# A nanobody against a Rhodopirellula outer membrane efflux protein

Target, an outer membrane efflux protein from Rhodopirellula: MVLLAMTFAFTANSDEPTEEKSALSFNTSDIGKELLDTLADSYELRFQEYRSGRSGPARLLEINRELYEQQRESVAADQRLIVAEQFLARAKEINAIAEIHLKHGTGTRMDLLDTRASQLRATIELENVAAL

Starting nanobody, numbered sequentially along the chain: QVQLQESGGGLVQAGGSLRLSCAASGSTDSIRNMGWYRQAPGKQRELVAHSFSDASPLYADSVKGRFTISRDNAKNTVYLQMNSLKPEDTAVYYCNADTLDDYLEFDDYWGQGTQVTVSS

A model of the two together, with the target as the first chain:
């Protein structure tokens, strides 16, 4: 197994021009790295469709969770807090956009409830990780 | 009831800057989110920037990197710093605030608007 030290900083906020990104180091196989890259690319493309109102949040919520789970399994224990914080940040952004979509009539109350539930689960996950 | 008052609009040359302010009064504890919209003649009103209580701001693609929204909760005021202004930014800018009830239904409130005119 080749130890891959990859700098990976991810936030759900696309307006992040001046902040230094947190560096993540992934220790995973070549296939694990390919999965991480694929999930991150999928998240970005689906986020743009969702933000524009061309799609609802359901699949994006699944990709957010899958990306988080793969990242959590791939980082050392001392980076799991950062990964959980990024997961929550993405969930917050998805929910905020669901509020805008509901206000503009391009989203549903069910979408908003789904994104709120996802944000609450990510909050609980972060709290659990922080307590370790 | 929420009342919104915008200020800070005006005429500015391309490349210049303006800072818009919007002060909220009335039942301000009920406000969930505040933001800025704009409407150019003959066009639909569009979102420019939206502030959230617990998420990063949302910006229209056309203004990212040039505009910054911020909020002062103690003053119930939202600001829009507009840098590198272009003639295409010419519009009436409206402050918006919304409330969201327990049934996830919005009421929203609008200011009267402030004109921003960017000359070349």
């Amino acid at each position: 197994m080749v130890l891959l030290a990859m700098t990976f900083a991810f936030t759900a906020n696309s307006d992040e021009p001046t902040e230094e990104k947190s560096a993540l180091s992934f220790n995973t196989s070549d296939i694990g790295k390919e999965l991480l890259d694929t999930l991150a690319d999928s998240y970005e493309l689906r986020f743009q469709e969702y933000r524009s109102g061309r799609s609802g949040p359901a699949r994006l919520l699944e990709i957010n969770r899958e990306l988080y789970e793969q990242q959590r399994e791939s980082v050392a224990a001392d980076q799991r807090l950062i990964v959980a914080e990024q997961f929550l940040a993405r969930a917050k952004e998805i929910n905020a956009i669901a509020e805008i979509h509901l206000k503009h009539g391009t989203g549903t109350r069910m979408d908003l409830l789904d994104t709120r539930a996802s944000q609450l689960r990510a909050t609980i996950e972060l709290e659990n990780v922080a307590a370790l | 009831q929420v009342q919104l008052q915008e200020s800070g609009g005006g005429l500015v040359q391309a490349g210049g800057s303006l800072r818009l302010s919007c002060a909220a009064s009335g039942s301000t504890d009920s406000i969930r989110n505040m933001g800025w919209y704009r409407q150019a003649p003959g066009k639909q009103r569009e979102l420019v920037a939206h502030s959230f209580s617990d998420a990063s701001p949302l910006y229209a693609d056309s203004v990212k990197g040039r505009f910054t929204i911020s909020r002062d909760n103690a003053k119930n005021t939202v600001y829009l710093q507009m840098n590198s202004l272009k003639p295409e930014d010419t519009a009436v800018y409206y402050c918006n605030a919304d409330t969201l009830d327990d049934y996830l239904e919005f009421d929203d409130y609008w200011g009267q608007g402030t004109q921003v005119t960017v000359s070349s």

All structures and binding effects described here were computed, not measured.

## CDR2 and CDR3

Design 1 made Tyr59Phe in the binder's CDR2, where the tyrosine had rested against target Asp15. The mutation left predicted affinity about as it was. Phe59 made a backbone hydrogen bond to target Arg51 instead, and the hydroxyl appeared dispensable. The starting sequence remained the template.

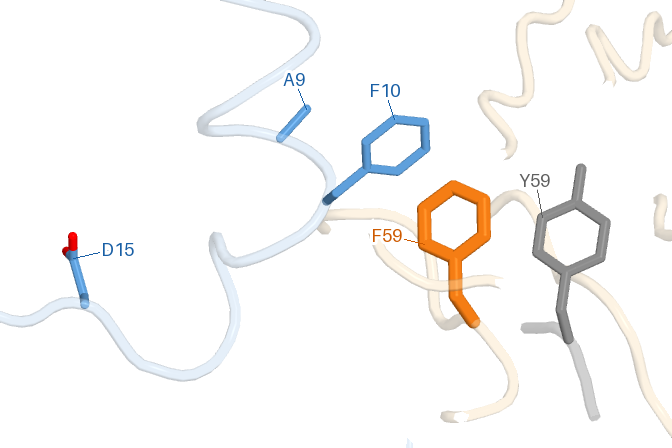
Tyr59Phe with target Ala9, Phe10 and Asp15, showing the old side chain in gray, the new one in orange and the target residues in blue. These views use one predicted model apiece and draw its polar contacts as dashes; the description keeps to bonds found in a majority of the models.

Design 2 combined Phe52Val and Ala55Trp in CDR2 with Leu104Tyr and Phe106Gln in CDR3. On the target, Phe52 had touched Ala96 and Ile100, Ala55 had touched Lys92, Leu104 had met Leu112 and Leu113, and Phe106 had lain against Glu99, Leu102 and Lys103. Here the mutations lowered predicted binding sharply and were dropped. No reliable binding mode emerged. Removing both phenylalanines while enlarging other side chains may have spoiled the fit, but no single mutation could be blamed.

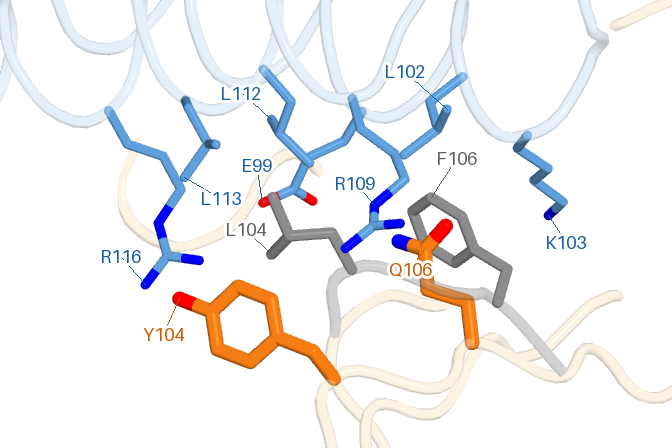
Leu104Tyr and Phe106Gln, laid onto the template's pose, with target Glu99, Leu102, Lys103, Arg109, Leu112, Leu113 and Arg116.

Design 3 carried Phe52Met, Leu100Gln, Tyr103Arg and Phe106Arg. Both phenylalanines had been packed against the target, Leu100 had only grazed target Glu99 and Leu112, and Tyr103 had made a backbone hydrogen bond to target Arg109. The set was a predicted setback and was not kept.

Met52 lay against target Ala96, Ile97 and Ile100, while Gln100 and Arg103 found no lasting partners. Arg106 formed a salt bridge with target Glu99 but sat near the like charge of target Arg116. The binder shifted, gaining CDR2 contacts but losing the bonds from its Asn33, Tyr37 and Asp61 to target Glu99, His104 and Arg51, respectively. Added positive charge may have suited this arginine-bearing surface poorly.

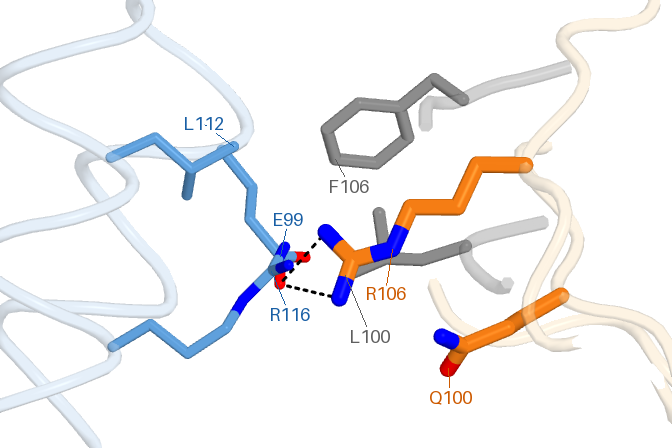
Phe106Arg and Leu100Gln, with the template laid onto the new pose, near target Glu99, Leu112 and Arg116.

Design 4 made Leu104Pro alone, replacing the CDR3 leucine that touched target Leu112 and Leu113. This variant lost affinity in the prediction and was set aside. Pro104 reached only Leu112. Binder Tyr103 lost its backbone bond to target Arg109, though it gained contact with target Arg116, and binder Leu58 met target Ile97. In this loop, the shorter, stiffer proline probably gave up more than it recovered.

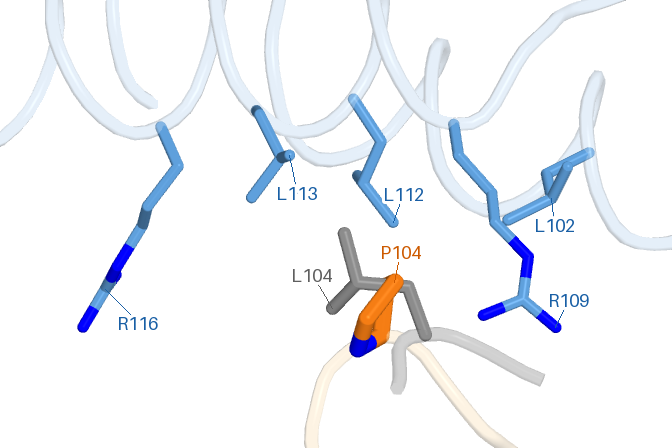
Leu104Pro with target Leu102, Arg109, Leu112, Leu113 and Arg116.

Design 5 made Asp54Glu in CDR2, where the aspartate had hydrogen-bonded to target Gln119. Predicted affinity stayed about level, and the template stood. Glu54 kept that bond and also touched target Lys92, so either length of acidic side chain seemed to serve.

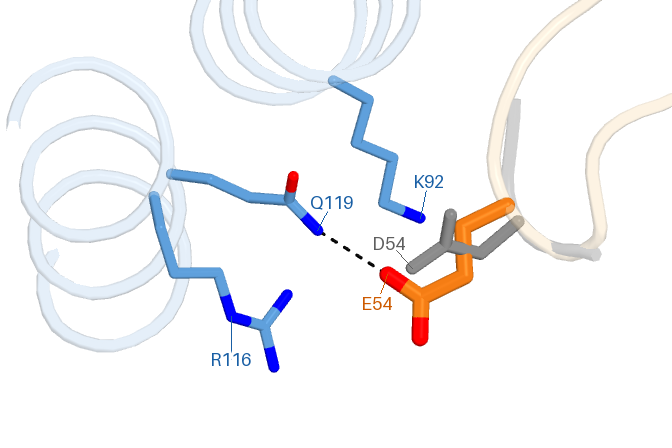
Asp54Glu with target Lys92, Arg116 and Gln119.

## CDR1 and the neighboring loops

Design 6 made Arg32Trp in CDR1, replacing an arginine that lay against target Glu99 and formed a salt bridge with it. Here computed binding fell steeply, and the mutation was discarded. The complex could not be modelled with confidence. The charge pair was gone, but the bulk of a rigid indole beside Glu99 may have mattered more.

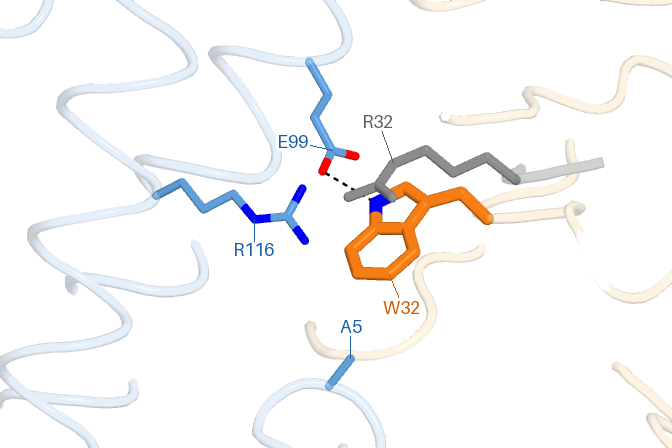
Arg32Trp with target Ala5, Glu99 and Arg116.

Design 7 combined Asn33Lys, Phe52Ile, Asp54Leu and Leu104Tyr. Asn33 and Asp54 had hydrogen-bonded to target Glu99 and Gln119, respectively, while Phe52 and Leu104 had supplied nonpolar packing. The combination was likely a large setback for predicted binding and went no further. Without a dependable pose, the cause could not be located, although polar and hydrophobic contacts had been altered in all three loops.

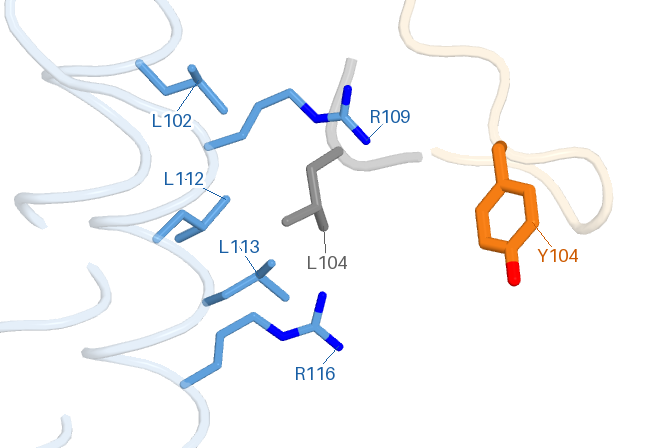
Leu104Tyr, laid onto the template's pose, with target Leu102, Arg109, Leu112, Leu113 and Arg116.

Design 8 made Asn33Phe alone, at the CDR1 residue that hydrogen-bonded to target Glu99. The variant lost predicted affinity and was not kept. Its placement on the target was uncertain. A phenyl ring cannot replace the amide's hydrogen bond, and it may also have crowded the site.

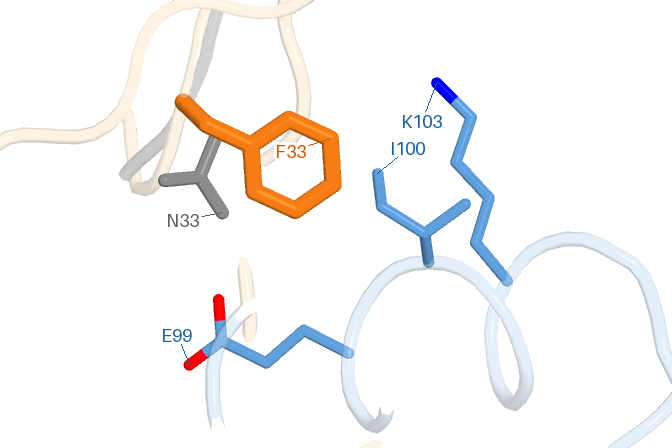
Asn33Phe with target Glu99, Ile100 and Lys103.

Design 9 carried Phe52Tyr, Pro57Leu, Leu58Phe and Tyr103Gly. Phe52 had covered target Ala96 and Ile100, Pro57 had no lasting partner, Leu58 had touched target Arg51, and Tyr103 had bonded through its backbone to target Arg109. Together the mutations greatly weakened predicted affinity, so the template stayed. No convincing complex was obtained. Losing a proline and adding a glycine could have loosened both loops, though the individual effects were not separable.

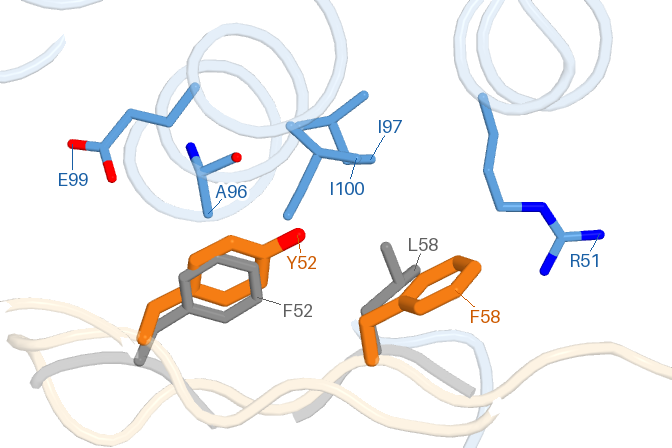
Phe52Tyr and Leu58Phe, laid onto the template's pose, with target Arg51, Ala96, Ile97, Glu99 and Ile100.

## The loops around target Glu99 and Leu112

Design 10 combined Asp54Glu, Tyr59Phe, Leu100Phe and Leu104Pro. On the target, Asp54 had bonded to Gln119, Tyr59 had touched Asp15, Leu100 had brushed Glu99 and Leu112, and Leu104 had met Leu112 and Leu113. Here the mutations raised predicted binding, and the design became the template.

Glu54 kept its bond to target Gln119 and added a salt bridge with target Arg116, and Phe59 made a backbone bond to target Arg51. Phe100 settled against target Glu99 and Leu112, while Pro104 contacted target Arg109, Leu112 and Leu113. Binder Tyr103 traded its backbone bond for hydrogen bonds to target Asn95 and Glu99 and packing on Leu112. Binder Phe106 lost touch with Glu99.

Individually, Asp54Glu and Tyr59Phe had been neutral and Leu104Pro unfavorable. The larger ring at binder position 100 may have helped CDR3 settle in a way that suited proline, but Leu100Phe was never tried alone, so the credit belonged to the combination.

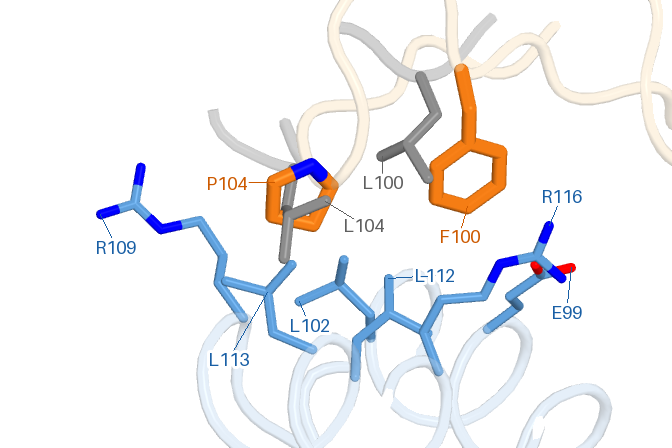
Leu104Pro and Leu100Phe with target Glu99, Leu102, Arg109, Leu112, Leu113 and Arg116.

Design 11 made Asn33Arg in the new template, where Asn33 still hydrogen-bonded to target Glu99. The mutation was predicted to be a major setback and was dropped. No trustworthy pose was found, although arginine could in principle pair with glutamate. Taken with the phenylalanine and lysine variants, this suggested that the position had room only for a small side chain.

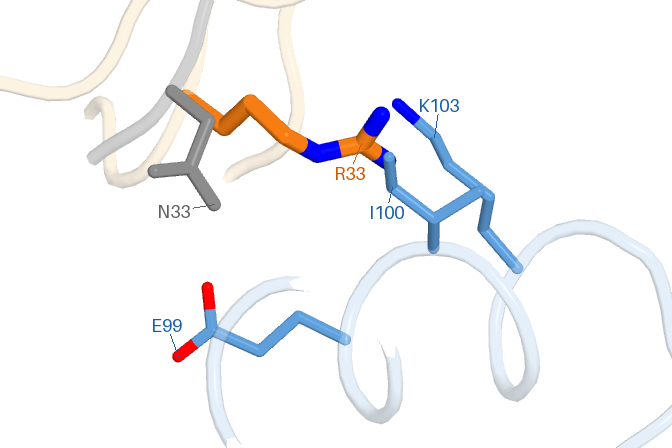
Asn33Arg, laid onto the template's pose, with target Glu99, Ile100 and Lys103.

Design 12 made Tyr103Asp in CDR3. The tyrosine had hydrogen-bonded to target Asn95 and Glu99 and lain against target Leu112, Leu113 and Arg116. The variant lost much of its computed affinity and was not kept. It could not be placed reliably on the target. Aspartate probably lacked both the reach and the ring surface for those contacts, and it brought negative charge toward Glu99.

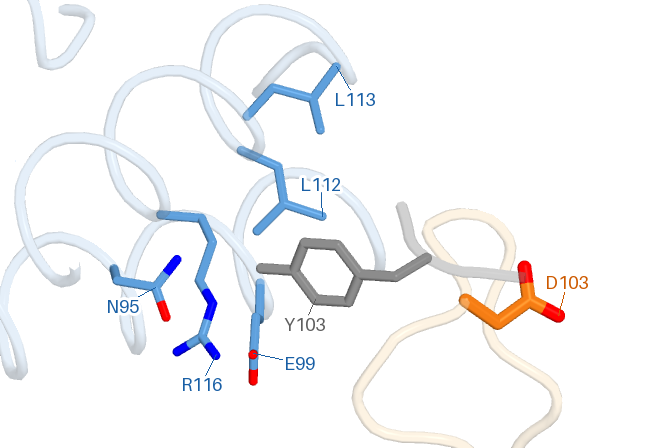
Tyr103Asp with target Asn95, Glu99, Leu112, Leu113 and Arg116.

Design 13 made Arg32Asn in CDR1. The arginine had formed a salt bridge with target Glu99 but now also sat near the positive charge of target Arg116. The mutation left predicted affinity roughly unchanged, and the template kept Arg32. Asn32 had no lasting contact. The pose shifted, binder Glu54 touched target Lys92, and binder Tyr103 lost its bond to Glu99. Relief from repulsion may have offset the lost bonds. The result also hinted that tryptophan's problem in the earlier template had been its size.

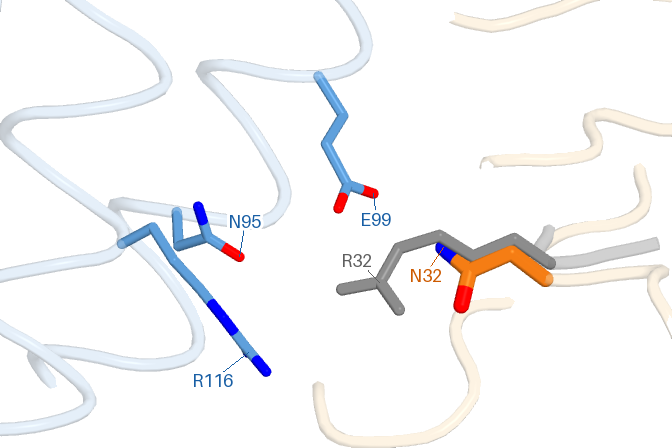
Arg32Asn with target Asn95, Glu99 and Arg116.

## CDR2

Design 14 made Ser56Gly, at a binder position with no persistent target contact. Here modelled binding rose, and the design became the template. Gly56 made no lasting contact either, so the contacts did not explain the gain. The pose shifted, perhaps because glycine allowed the CDR2 turn a more comfortable backbone shape.

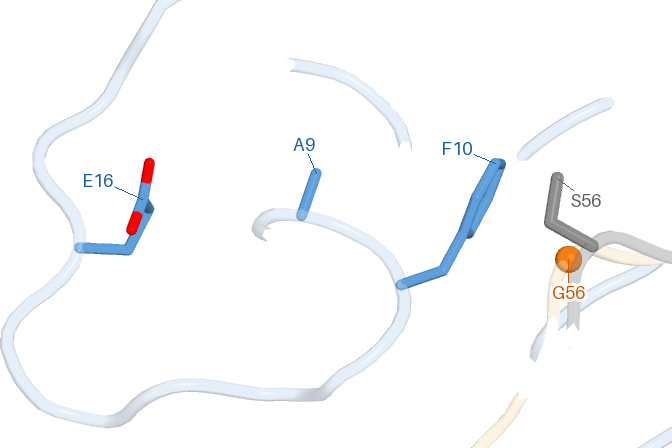
Ser56Gly with target Ala9, Phe10 and Glu16.

Design 15 made His50Phe, replacing a histidine that lay against target Ile100 and hydrogen-bonded to target Lys103. The mutation was a large predicted improvement and was carried forward. Phe50 stayed against Ile100 and gave up the hydrogen bond, while binder framework Leu47 gained contact with Ile100. A nonpolar ring probably enclosed the isoleucine better than the polar imidazole had. Target Lys103 still had partners in binder Asn96 and Asp98.

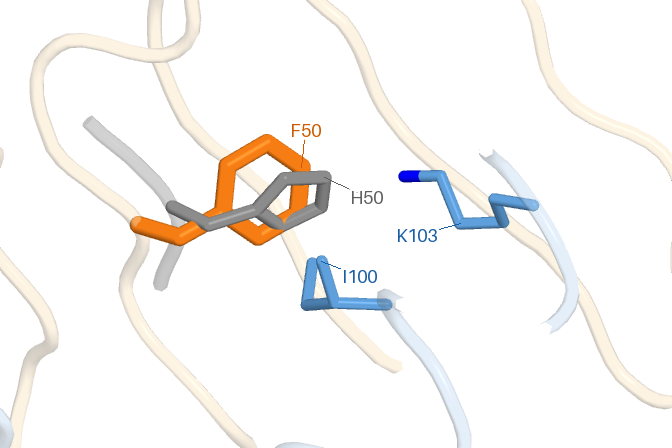
His50Phe with target Ile100 and Lys103.

## What the target wants from a binder

Design 15 was the best overall, with a confidently modelled interface and far stronger predicted binding than the start. It carried His50Phe, Asp54Glu, Ser56Gly, Tyr59Phe, Leu100Phe and Leu104Pro.

Final sequence: QVQLQESGGGLVQAGGSLRLSCAASGSTDSIRNMGWYRQAPGKQRELVAFSFSEAGPLFADSVKGRFTISRDNAKNTVYLQMNSLKPEDTAVYYCNADTFDDYPEFDDYWGQGTQVTVSS

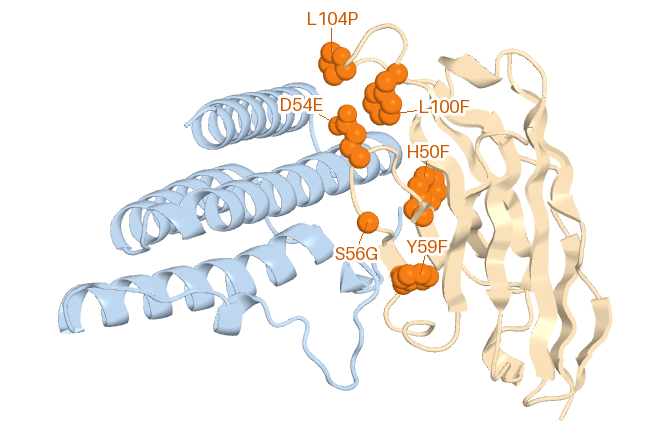
The whole final complex, with the target in pale blue, the binder in pale orange and the side chains that differ from the start as orange spheres.

The predictions favored nonpolar cover for target Ile100, supplied by binder Leu47, Phe50 and Phe52, with the clearest gain coming from phenylalanine at position 50. The target's Leu102, Leu112 and Leu113 patch suited the CDR3 rings of Phe100, Tyr103, Pro104 and Phe106. Tyr103 appeared especially valuable because it both packed and hydrogen-bonded.

Around these patches, the favored design placed binder Asp98, Glu105 and Glu54 opposite target Lys103, Arg109 and Arg116, respectively, and framework Tyr37 against target His104. Of these binder positions, only 54 was varied. Target Glu99 was best served by keeping the small, polar Asn33, whereas the salt bridge from binder Arg32 seemed optional. Glycine was preferred at binder position 56.

The predictions argued against large side chains at binder position 33, tryptophan at 32, aspartate at 103, and proline at 104 without its accompanying mutations. Every design that replaced binder Phe52 or Phe106 also fared worse, though always alongside other changes, so keeping those rings was the cautious choice.